The target was a DUF7683 domain-containing protein from Cyanobacteriota, possibly a single domain of it: MITHQPLVQRVIRWYDKYGDDFIGEKVLEDVNLSHLQSLFKVESINPMYDCYLIECTEQKKYLENTFSLEIYTDLYDYFIECDAI

The starting antibody Fv, with heavy (HC) and light (LC) chains each numbered sequentially, was: VH: QVQLQQSGAELMKPGASVKISCKATGYTSNDYFIEWVKQRPGHGLEWIGEIYLNSGYTHYNEKFKGKATFTADKSSNTAYMQLSSLTSEDSAVYYCARRDKGRPPRKLYWGQGTSVTVSS VL: DIKMTQSPSSMYASLGERVTITCKASQDIKGFLNWFQQKPGKSPKTLIYRSNRLMDGVPSRFSGSGSGQDYSLTISSLEYEDMGIYYCLQAYNKPFTFGSGTKLEIK

In silico complex, binder last:
């Protein structure tokens, strides 16, 4: 059993699709990591400390519904990111 | 401005181990990955793997499992790569590169390289 | 593993010429392609990230284009200082993989 882990928070960030300008962010509360791992097709041992592009309708719909977001992938690139705190 | 400073060149005997350091200066965050890359003359560039400096989480290219081991000291912003059981195939220049996780993602900033020579 | 096929392996060009180097990925890499320049005896220098975004301080004669599996680096007007080896890198899926390089020489 691992009892020591870094404190992190999960954030959705979005950037201008045709430049790298930061547009906005929202901290994701009560994240179910195992569901994110399944949704982004990463292994259960991967703690998802990297960034992950929202690419498909399933990802978009889950995140919109779960975190009360409006996601416009035609306008912006959206990433699930992880900040150390 | 971020700079990566790698340890100096190493002349090694077959069968030995070597530990290369990569220190990030000019920046105090530890919220980034250090990528390790091997370059041999005539063999191009190969990604060895990476370490997330904050937690020590590692991901190895399968080809280098058992050869390379990554560690980090986040208080000093220093990453380490140890190469074990050295052979002539391990003679190369080894680069570290910093990859920030966001804003914008996947940029790489390269260290100056560390030459490792394995001689008989 | 995603294979990166880079071409040409080497080329000669004249000062002021337009130069194009290509990389093809074995699968869609969603624009997560970087271009690096390496001059003799020096470490790599990132020129372009995310297929078409220029790193700060890189001359505007460099540009990147492409999507999916097919990507290009273009130098609009070749200068003497552009001589060196150019590599692409896909940073979409691990293991990250490099193209084999293009040696660019001035004739």
């Amino acid at each position: 059993m691992i009892t020591h882990q870094p404190l992190v928070q999960r954030v959705i960030r979005w950037y201008d699709k045709y430049g790298d300008d930061f547009i906005g962010e929202k901290v994701l509360e009560d994240v179910n990591l195992s569901h994110l791992q399944s949704l982004f097709k990463v292994e259960s041992i991967n703690p998802m400390y990297d960034c992950y592009l929202i690419e498909c309708t399933e990802q978009k719909k889950y995140l919109e519904n779960t975190f009360s977001l409006e996601i416009y992938t035609d306008l912006y690139d959206y990433f699930i990111e992880c900040d150390a705190i | 401005q971020v700079q990566l400073q790698q340890s100096g060149a190493e002349l090694m005997k077959p069968g030995a181990s070597v530990k290369i350091s990569c220190k990030a200066t000019g920046y105090t965050s530890n919220d980034y990955f250090i990528e390790w890359v091997k370059q041999r003359p005539g063999h191009g560039l190969e990604w060895i793997g990476e370490i997330y400096l904050n937690s020590g989480y590692t991901h190895y290219n399968e080809k280098f499992k058992g050869k390379a081991t990554f560690t980090a000291d986040k208080s000093s912003n220093t990453a380490y790569m140890q190469l074990s059981s050295l052979t002539s195939e391990d003679s190369a220049v080894y680069y570290c590169a910093r990859r920030d996780k966001g804003r914008p993602p996947r940029k790489l900033y390269w260290g100056q390289g560390t030459s490792v020579t394995v001689s008989s | 593993d995603i294979k990166m096929t880079q071409s040409p392996s080497s080329m000669y060009a004249s000062l002021g010429e337009r130069v194009t180097i290509t990389c093809k990925a074995s699968q869609d890499i969603k624009g997560f392609l970087n271009w690096f320049q390496q001059k003799p005896g020096k470490s790599p220098k990132t020129l372009i990230y995310r297929s078409n975004r220029l790193m700060d301080g890189v001359p505007s004669r460099f540009s990147g284009s492409g999507s999916g599996q097919d990507y290009s680096l273009t130098i609009s007007s070749l200068e003497y200082e552009d001589m060196g080896i150019y590599y692409c890198l896909q940073a979409y899926n691990k293991p990250f993989t490099f193209g084999s390089g293009t040696k660019l020489e001035i004739k």

All structures and binding outcomes described here were predicted computationally, and none was measured.

## Round 1: HC 104

HC Pro104Arg replaced a CDR-H3 proline that lay against target Asp20. The model judged the variant more likely to bind, and it became the parent. The arginine made no stable contact, leaving the gain unexplained.

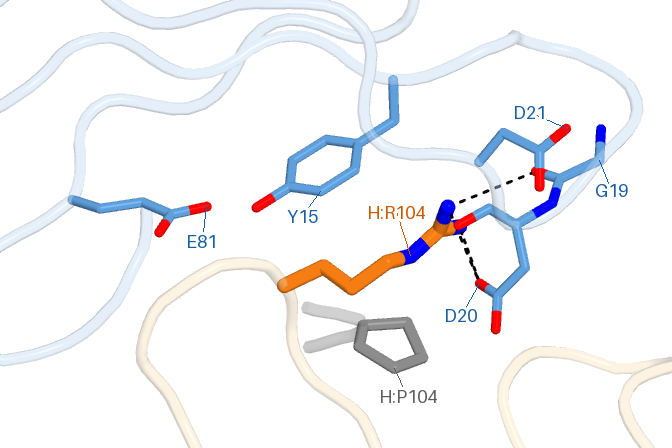
HC Pro104Arg near target Tyr15, Asp20 and Glu81, with the old side chain gray, the new one orange and target residues blue. Dashes in these pictures mark polar contacts in a single prediction; only those that persist from model to model count as bonds in the text.

## Round 2: HC 101

HC Lys101Pro removed a lysine hydrogen-bonded to the backbone of target Tyr49 and Cys82. Predicted binding became less likely. Proline touched target Asp50 and formed a backbone hydrogen bond with Cys51, but in this loop that apparently did not compensate for the lysine's bonds and for contacts lost at target Ala84 and Phe22.

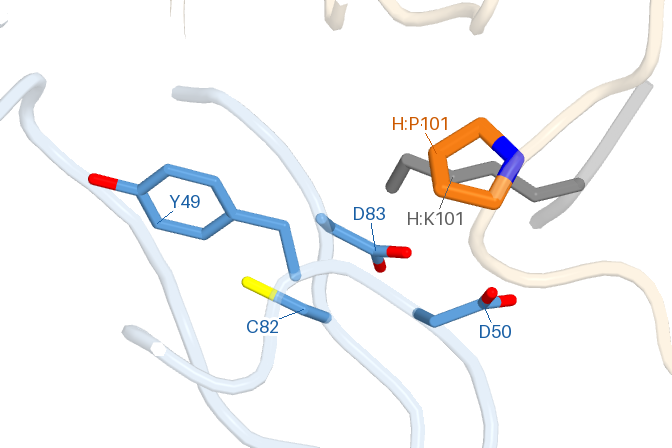
HC Lys101Pro with target Tyr49, Asp50 and Cys82.

## Round 3: HC 31 and 102, LC 50

HC Asp31Ile, HC Gly102Gln and LC Arg50Tyr were combined. The aspartate had contacted target Ala84 near the like-charged Asp83, the glycine had grazed Arg13, Tyr15 and Glu81, and the arginine had paired with Asp77. By the model, this variant was far less likely to bind. It could not be placed reliably on the target, and no single mutation could be blamed.

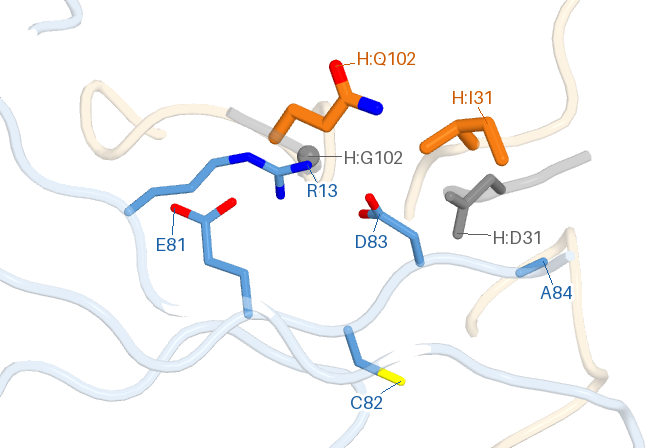
HC Gly102Gln and Asp31Ile with target Arg13, Glu81, Asp83 and Ala84.

## Round 4: HC 55, LC 30 and 93

HC Ser55Leu altered a CDR-H2 residue resting on target Pro6 and Tyr49. With it came LC Lys30Ser, at a lysine that touched target Leu53 and paired with Glu55, and LC Asn93Ser, at a position without stable contacts. The modelled likelihood of binding rose, and all three were kept. HC Leu55 offered the same rings a larger nonpolar surface, while LC Ser30 hydrogen-bonded to target Glu55. Better packing may have helped, although the contributions were not separated.

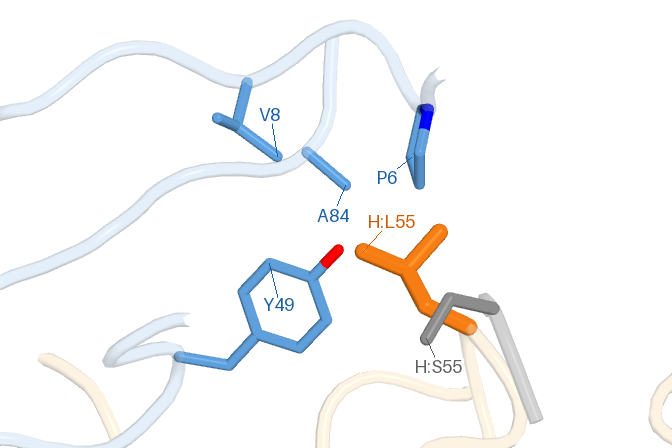
HC Ser55Leu with target Pro6, Val8 and Tyr49.

## Round 5: HC 54, 101 and 105

HC Lys101Pro returned alongside HC Asn54Leu and Pro105Gln. The lysine had held target Tyr49 and Cys82, the asparagine had brushed Ala84, and the proline had lacked a steady partner. This combination was predicted to be more likely to bind and became the parent. HC Leu54 packed against target Ala84, and HC Gln105 hydrogen-bonded to Asp20. HC Pro101 made no lasting contact, but HC Arg103 took over the lysine's backbone bonds, perhaps explaining why proline was now tolerated.

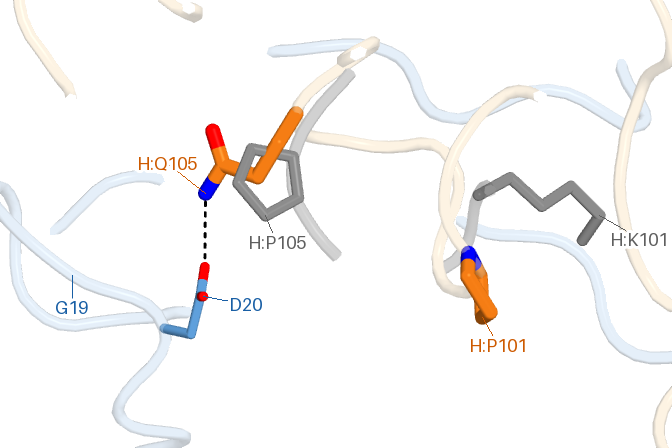
HC Lys101Pro and Pro105Gln near target Gly19 and Asp20, with the old binder superposed on the new pose.

## Round 6: HC 29, LC 91

HC Ser29Phe and LC Ala91Leu enlarged CDR-H1 and CDR-L3 residues that had no regular contact with the target. The result was less likely to bind, according to the model. Neither replacement engaged the target, so the contacts offered no explanation.

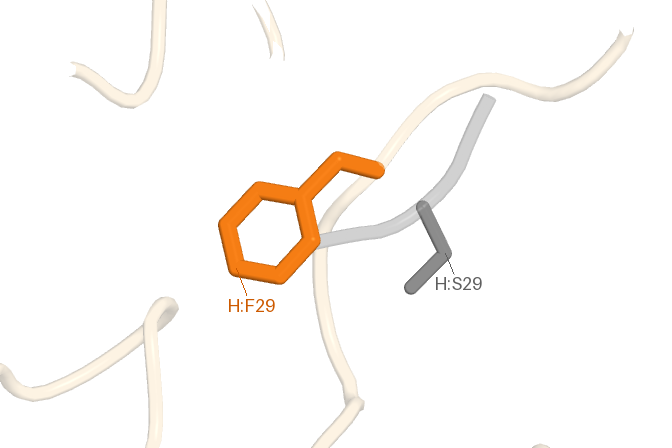
HC Ser29Phe, with the old binder superposed on the new pose and no target residue close enough to draw.

## Round 7: LC 91

LC Ala91Leu was then tested alone at the same non-contacting position. Predicted binding was about as likely as before, and the parent was retained. Leucine again made no stable contact, which implicated HC Ser29Phe, alone or in combination, in the previous loss.

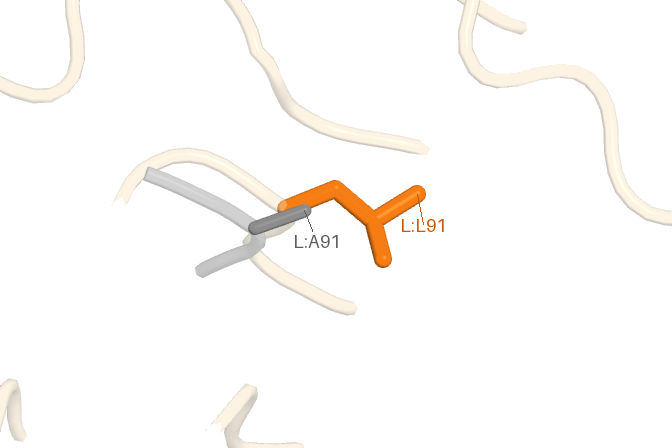
LC Ala91Leu, with no target residue close enough to draw.

## Round 8: HC 106

HC Arg106His replaced a CDR-H3 arginine that formed a salt bridge with target Asp50 and a hydrogen bond to the Cys51 backbone. Binding became far less likely in the model. Histidine, shorter and mostly uncharged, kept neither interaction, and HC Arg103 and Gln105 also lost hydrogen bonds. The arginine probably anchored the loop.

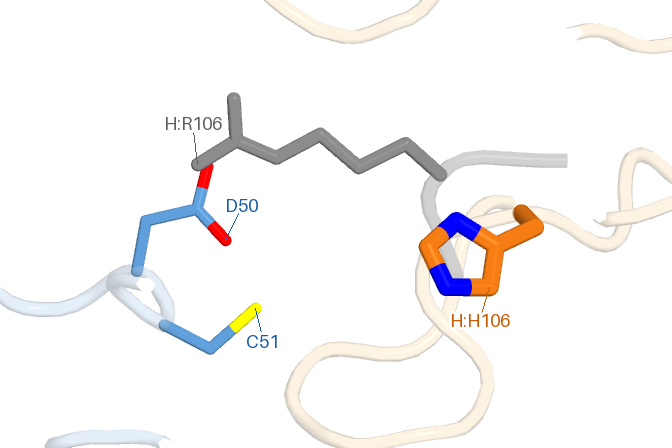
HC Arg106His with target Asp50 and Cys51.

## Round 9: HC 104

HC Arg104Leu removed an arginine that by now lay against target Tyr15, Cys51 and Phe79 and paired with Asp20. The model rated the variant less likely to bind. Leucine only skimmed target Asp20, HC Gln105 lost its bond there, and HC Arg103 changed partners. A nonpolar side chain seemed a poor substitute beside this carboxylate.

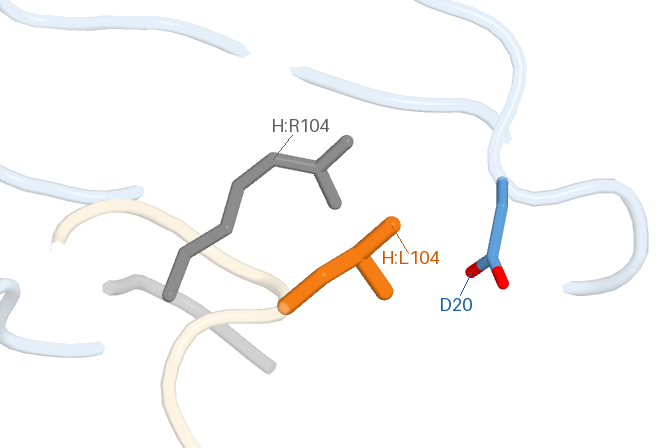
HC Arg104Leu near target Asp20, with the old binder superposed on the new pose.

## Round 10: HC 102 and 104

HC Gly102Arg and Arg104Gly exchanged a glycine that grazed target Cys51 with that same arginine. The resulting design was far more likely to bind, by the model, and became the parent. HC Arg102 packed against target Glu81, bonded to the Cys82 backbone and paired with Asp83, despite the nearby Arg13. HC Gly104 made only glancing contacts, while HC Pro101 gained a backbone bond to target Cys51. The relocated charge probably suited this acidic strand, and glycine may have let the loop settle, but neither mutation was tested alone.

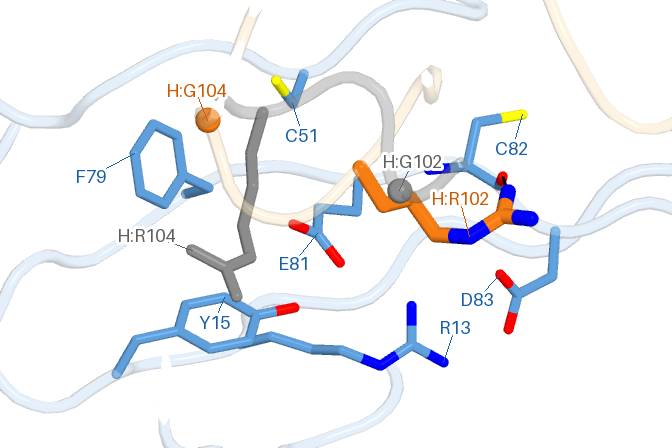
HC Gly102Arg and Arg104Gly with target Arg13, Cys51, Glu81, Cys82 and Asp83.

## Round 11: HC 57

HC Tyr57Ser shortened a CDR-H2 residue covering target Asn46, Pro47 and Tyr49. The predicted likelihood of binding hardly changed, and the parent stood. Serine retained only the contact with target Tyr49, suggesting that the others contributed little.

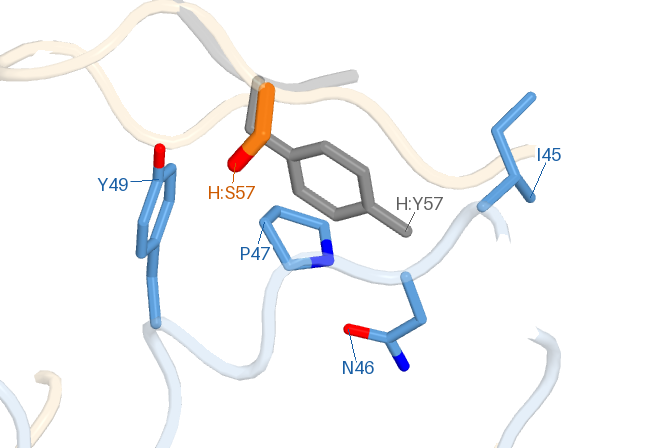
HC Tyr57Ser with target Asn46, Pro47 and Tyr49.

## Round 12: HC 104

HC Gly104Lys added a long side chain where glycine had lightly touched target Cys51 and Phe79. The model found this less likely to bind. Yet lysine paired with target Asp77, packed against Phe79 and bonded to the backbone of Asp16, Lys17 and Gly19. These gains did not explain the result. Although arginine had helped here earlier, the loop carrying HC Arg102 may have needed glycine's flexibility.

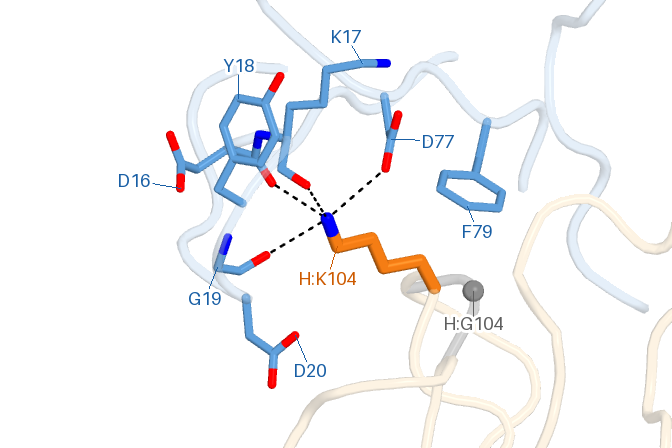
HC Gly104Lys with target Asp16, Lys17, Gly19, Asp77 and Phe79.

## Round 13: HC 57

HC Tyr57His placed a smaller ring at the position facing target Asn46, Pro47 and Tyr49. Variant and parent were about equally likely to bind in the model, so tyrosine stayed. Histidine still met target Pro47 and Tyr49; like serine, it pointed to a tolerant position.

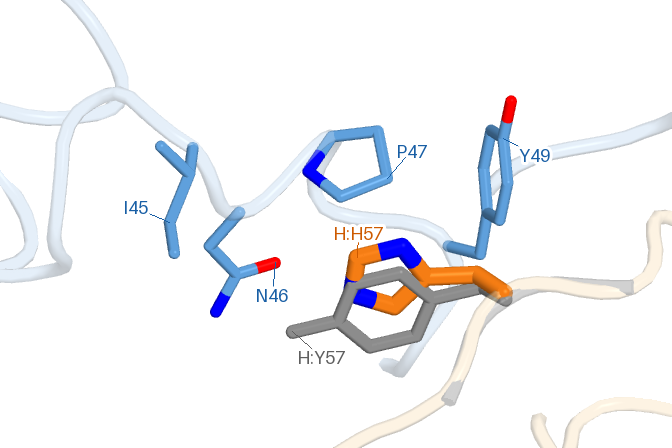
HC Tyr57His with target Asn46, Pro47 and Tyr49.

## Round 14: LC 92

LC Tyr92Pro replaced a CDR-L3 tyrosine that lay against target Glu55 and hydrogen-bonded to it. The computed likelihood of binding fell. Proline made no stable contact, and LC Lys94 lost its salt bridge to target Asp50, suggesting both a missing donor and a disturbed loop.

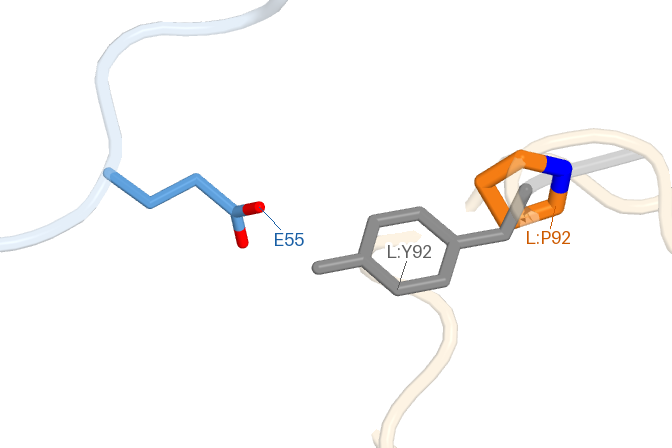
LC Tyr92Pro with target Glu55.

## Round 15: HC 52

HC Tyr52Asn removed a CDR-H2 ring packed against target Tyr49. The model considered the variant far less likely to bind. Asparagine scarcely reached that tyrosine, and a new contact between HC Leu55 and target Val8 did not compensate. A broad aromatic surface was probably important here.

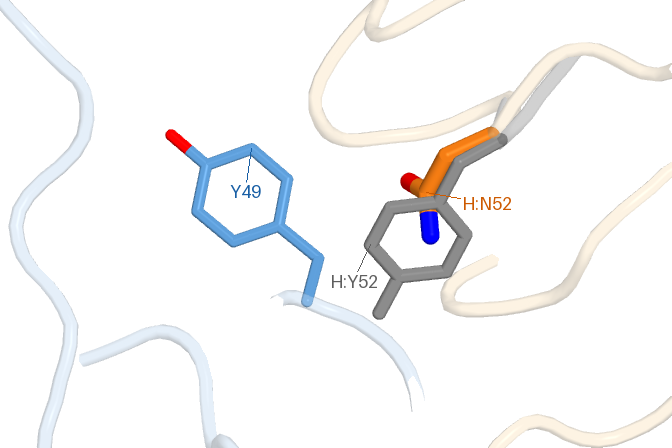
HC Tyr52Asn with target Tyr49.

## Round 16: HC 101

HC Pro101Lys restored the original residue where proline's backbone bonded to target Cys51. The reversion was predicted to be less likely to bind. Lysine reclaimed the target Cys82 backbone, while HC Arg102 lost its hold on Glu81, Cys82 and Asp83. The two basic residues may have competed for one site, which would explain why lysine was preferable only in the earlier loop.

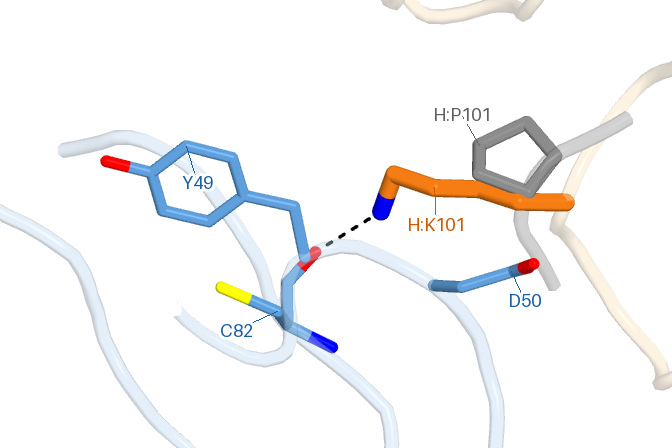
HC Pro101Lys with target Tyr49, Asp50 and Cys82.

## Round 17: HC 106, LC 53

HC Arg106Tyr was paired with LC Arg53Asp. The HC arginine had held target Asp50 and Cys51; the CDR-L2 arginine had bridged Asp20 and Asp77 and bonded to the Lys17 and Gly19 backbone. Modelled binding became far less likely. The new tyrosine merely rested on target Cys51, and the aspartate faced the like-charged Asp20. Lost salt bridges and repulsion were plausible causes, though their shares were unknown.

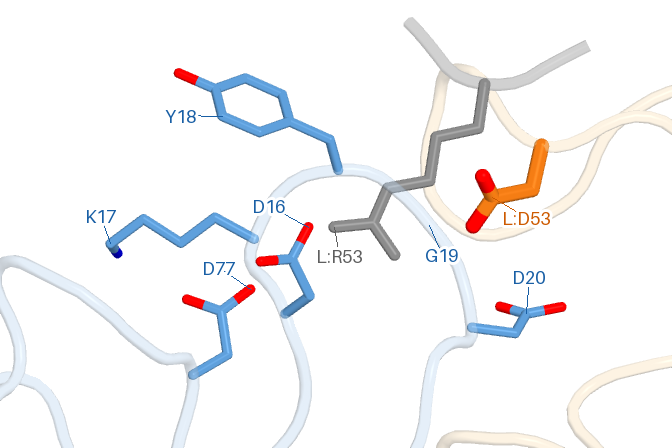
LC Arg53Asp with target Lys17, Gly19, Asp20 and Asp77.

## Round 18: HC 55 and 105, LC 94

HC Leu55Ser, HC Gln105Gly and LC Lys94Tyr changed residues that had, respectively, covered target Pro6 and Tyr49, hydrogen-bonded to Asp20, and paired with Asp50. Together they made binding less likely, by the model. Serine kept its neighbours, but glycine and tyrosine lost the polar interactions, and HC Pro101 and Arg102 lost bonds to the target backbone. Any of these changes could have contributed.

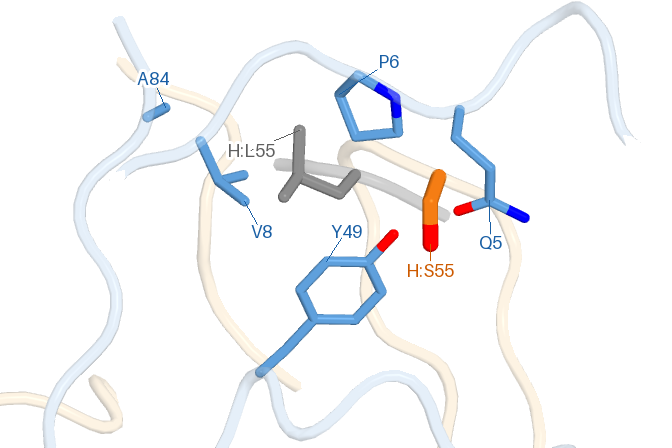
HC Leu55Ser with target Pro6, Val8 and Tyr49.

## What the predictions favored

The best design was the parent established in round 10, with a confidently modelled interface and a far higher predicted likelihood of binding than the start. It carried HC Asn54Leu, Ser55Leu, Lys101Pro, Gly102Arg, Pro104Gly and Pro105Gln, with LC Lys30Ser and Asn93Ser.

Its sequence was: VH: QVQLQQSGAELMKPGASVKISCKATGYTSNDYFIEWVKQRPGHGLEWIGEIYLLLGYTHYNEKFKGKATFTADKSSNTAYMQLSSLTSEDSAVYYCARRDPRRGQRKLYWGQGTSVTVSS VL: DIKMTQSPSSMYASLGERVTITCKASQDISGFLNWFQQKPGKSPKTLIYRSNRLMDGVPSRFSGSGSGQDYSLTISSLEYEDMGIYYCLQAYSKPFTFGSGTKLEIK

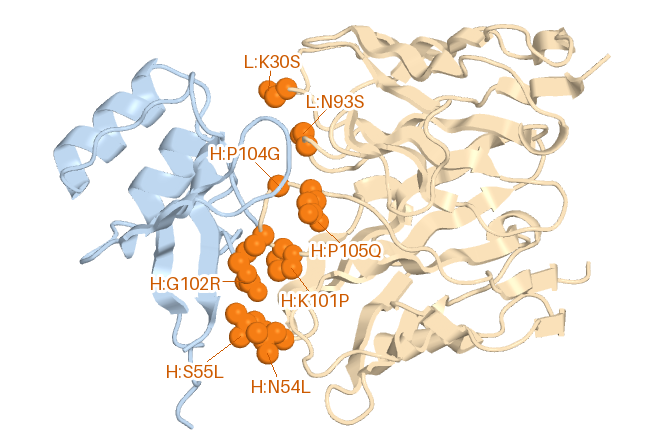
The final complex, with the target pale blue, the binder pale orange and side chains that differ from the start as orange spheres.

The predictions favored long, positive side chains directed at the target's carboxylates: HC Arg106 at Asp50, joined by HC Arg99 and LC Lys94; HC Arg102 at Asp83; and LC Arg50 and Arg53 around Asp77 and Asp20. Of these, HC Arg106 had the most direct support. Target Tyr49 called for aromatic packing from HC Tyr52, with HC Leu55 alongside, whereas HC 57 was permissive. Hydrogen-bond donors suited LC 92 and LC 30, facing target Glu55, and HC 105, facing Asp20.

Placement appeared to matter more than added charge. With HC Arg102 present, the model preferred proline at HC 101 and glycine at HC 104 to lysine at either. It disfavored shortening HC Arg106, removing the ring at HC 52, putting proline at LC 92 and, on evidence from a combined mutation, setting an acid against target Asp20.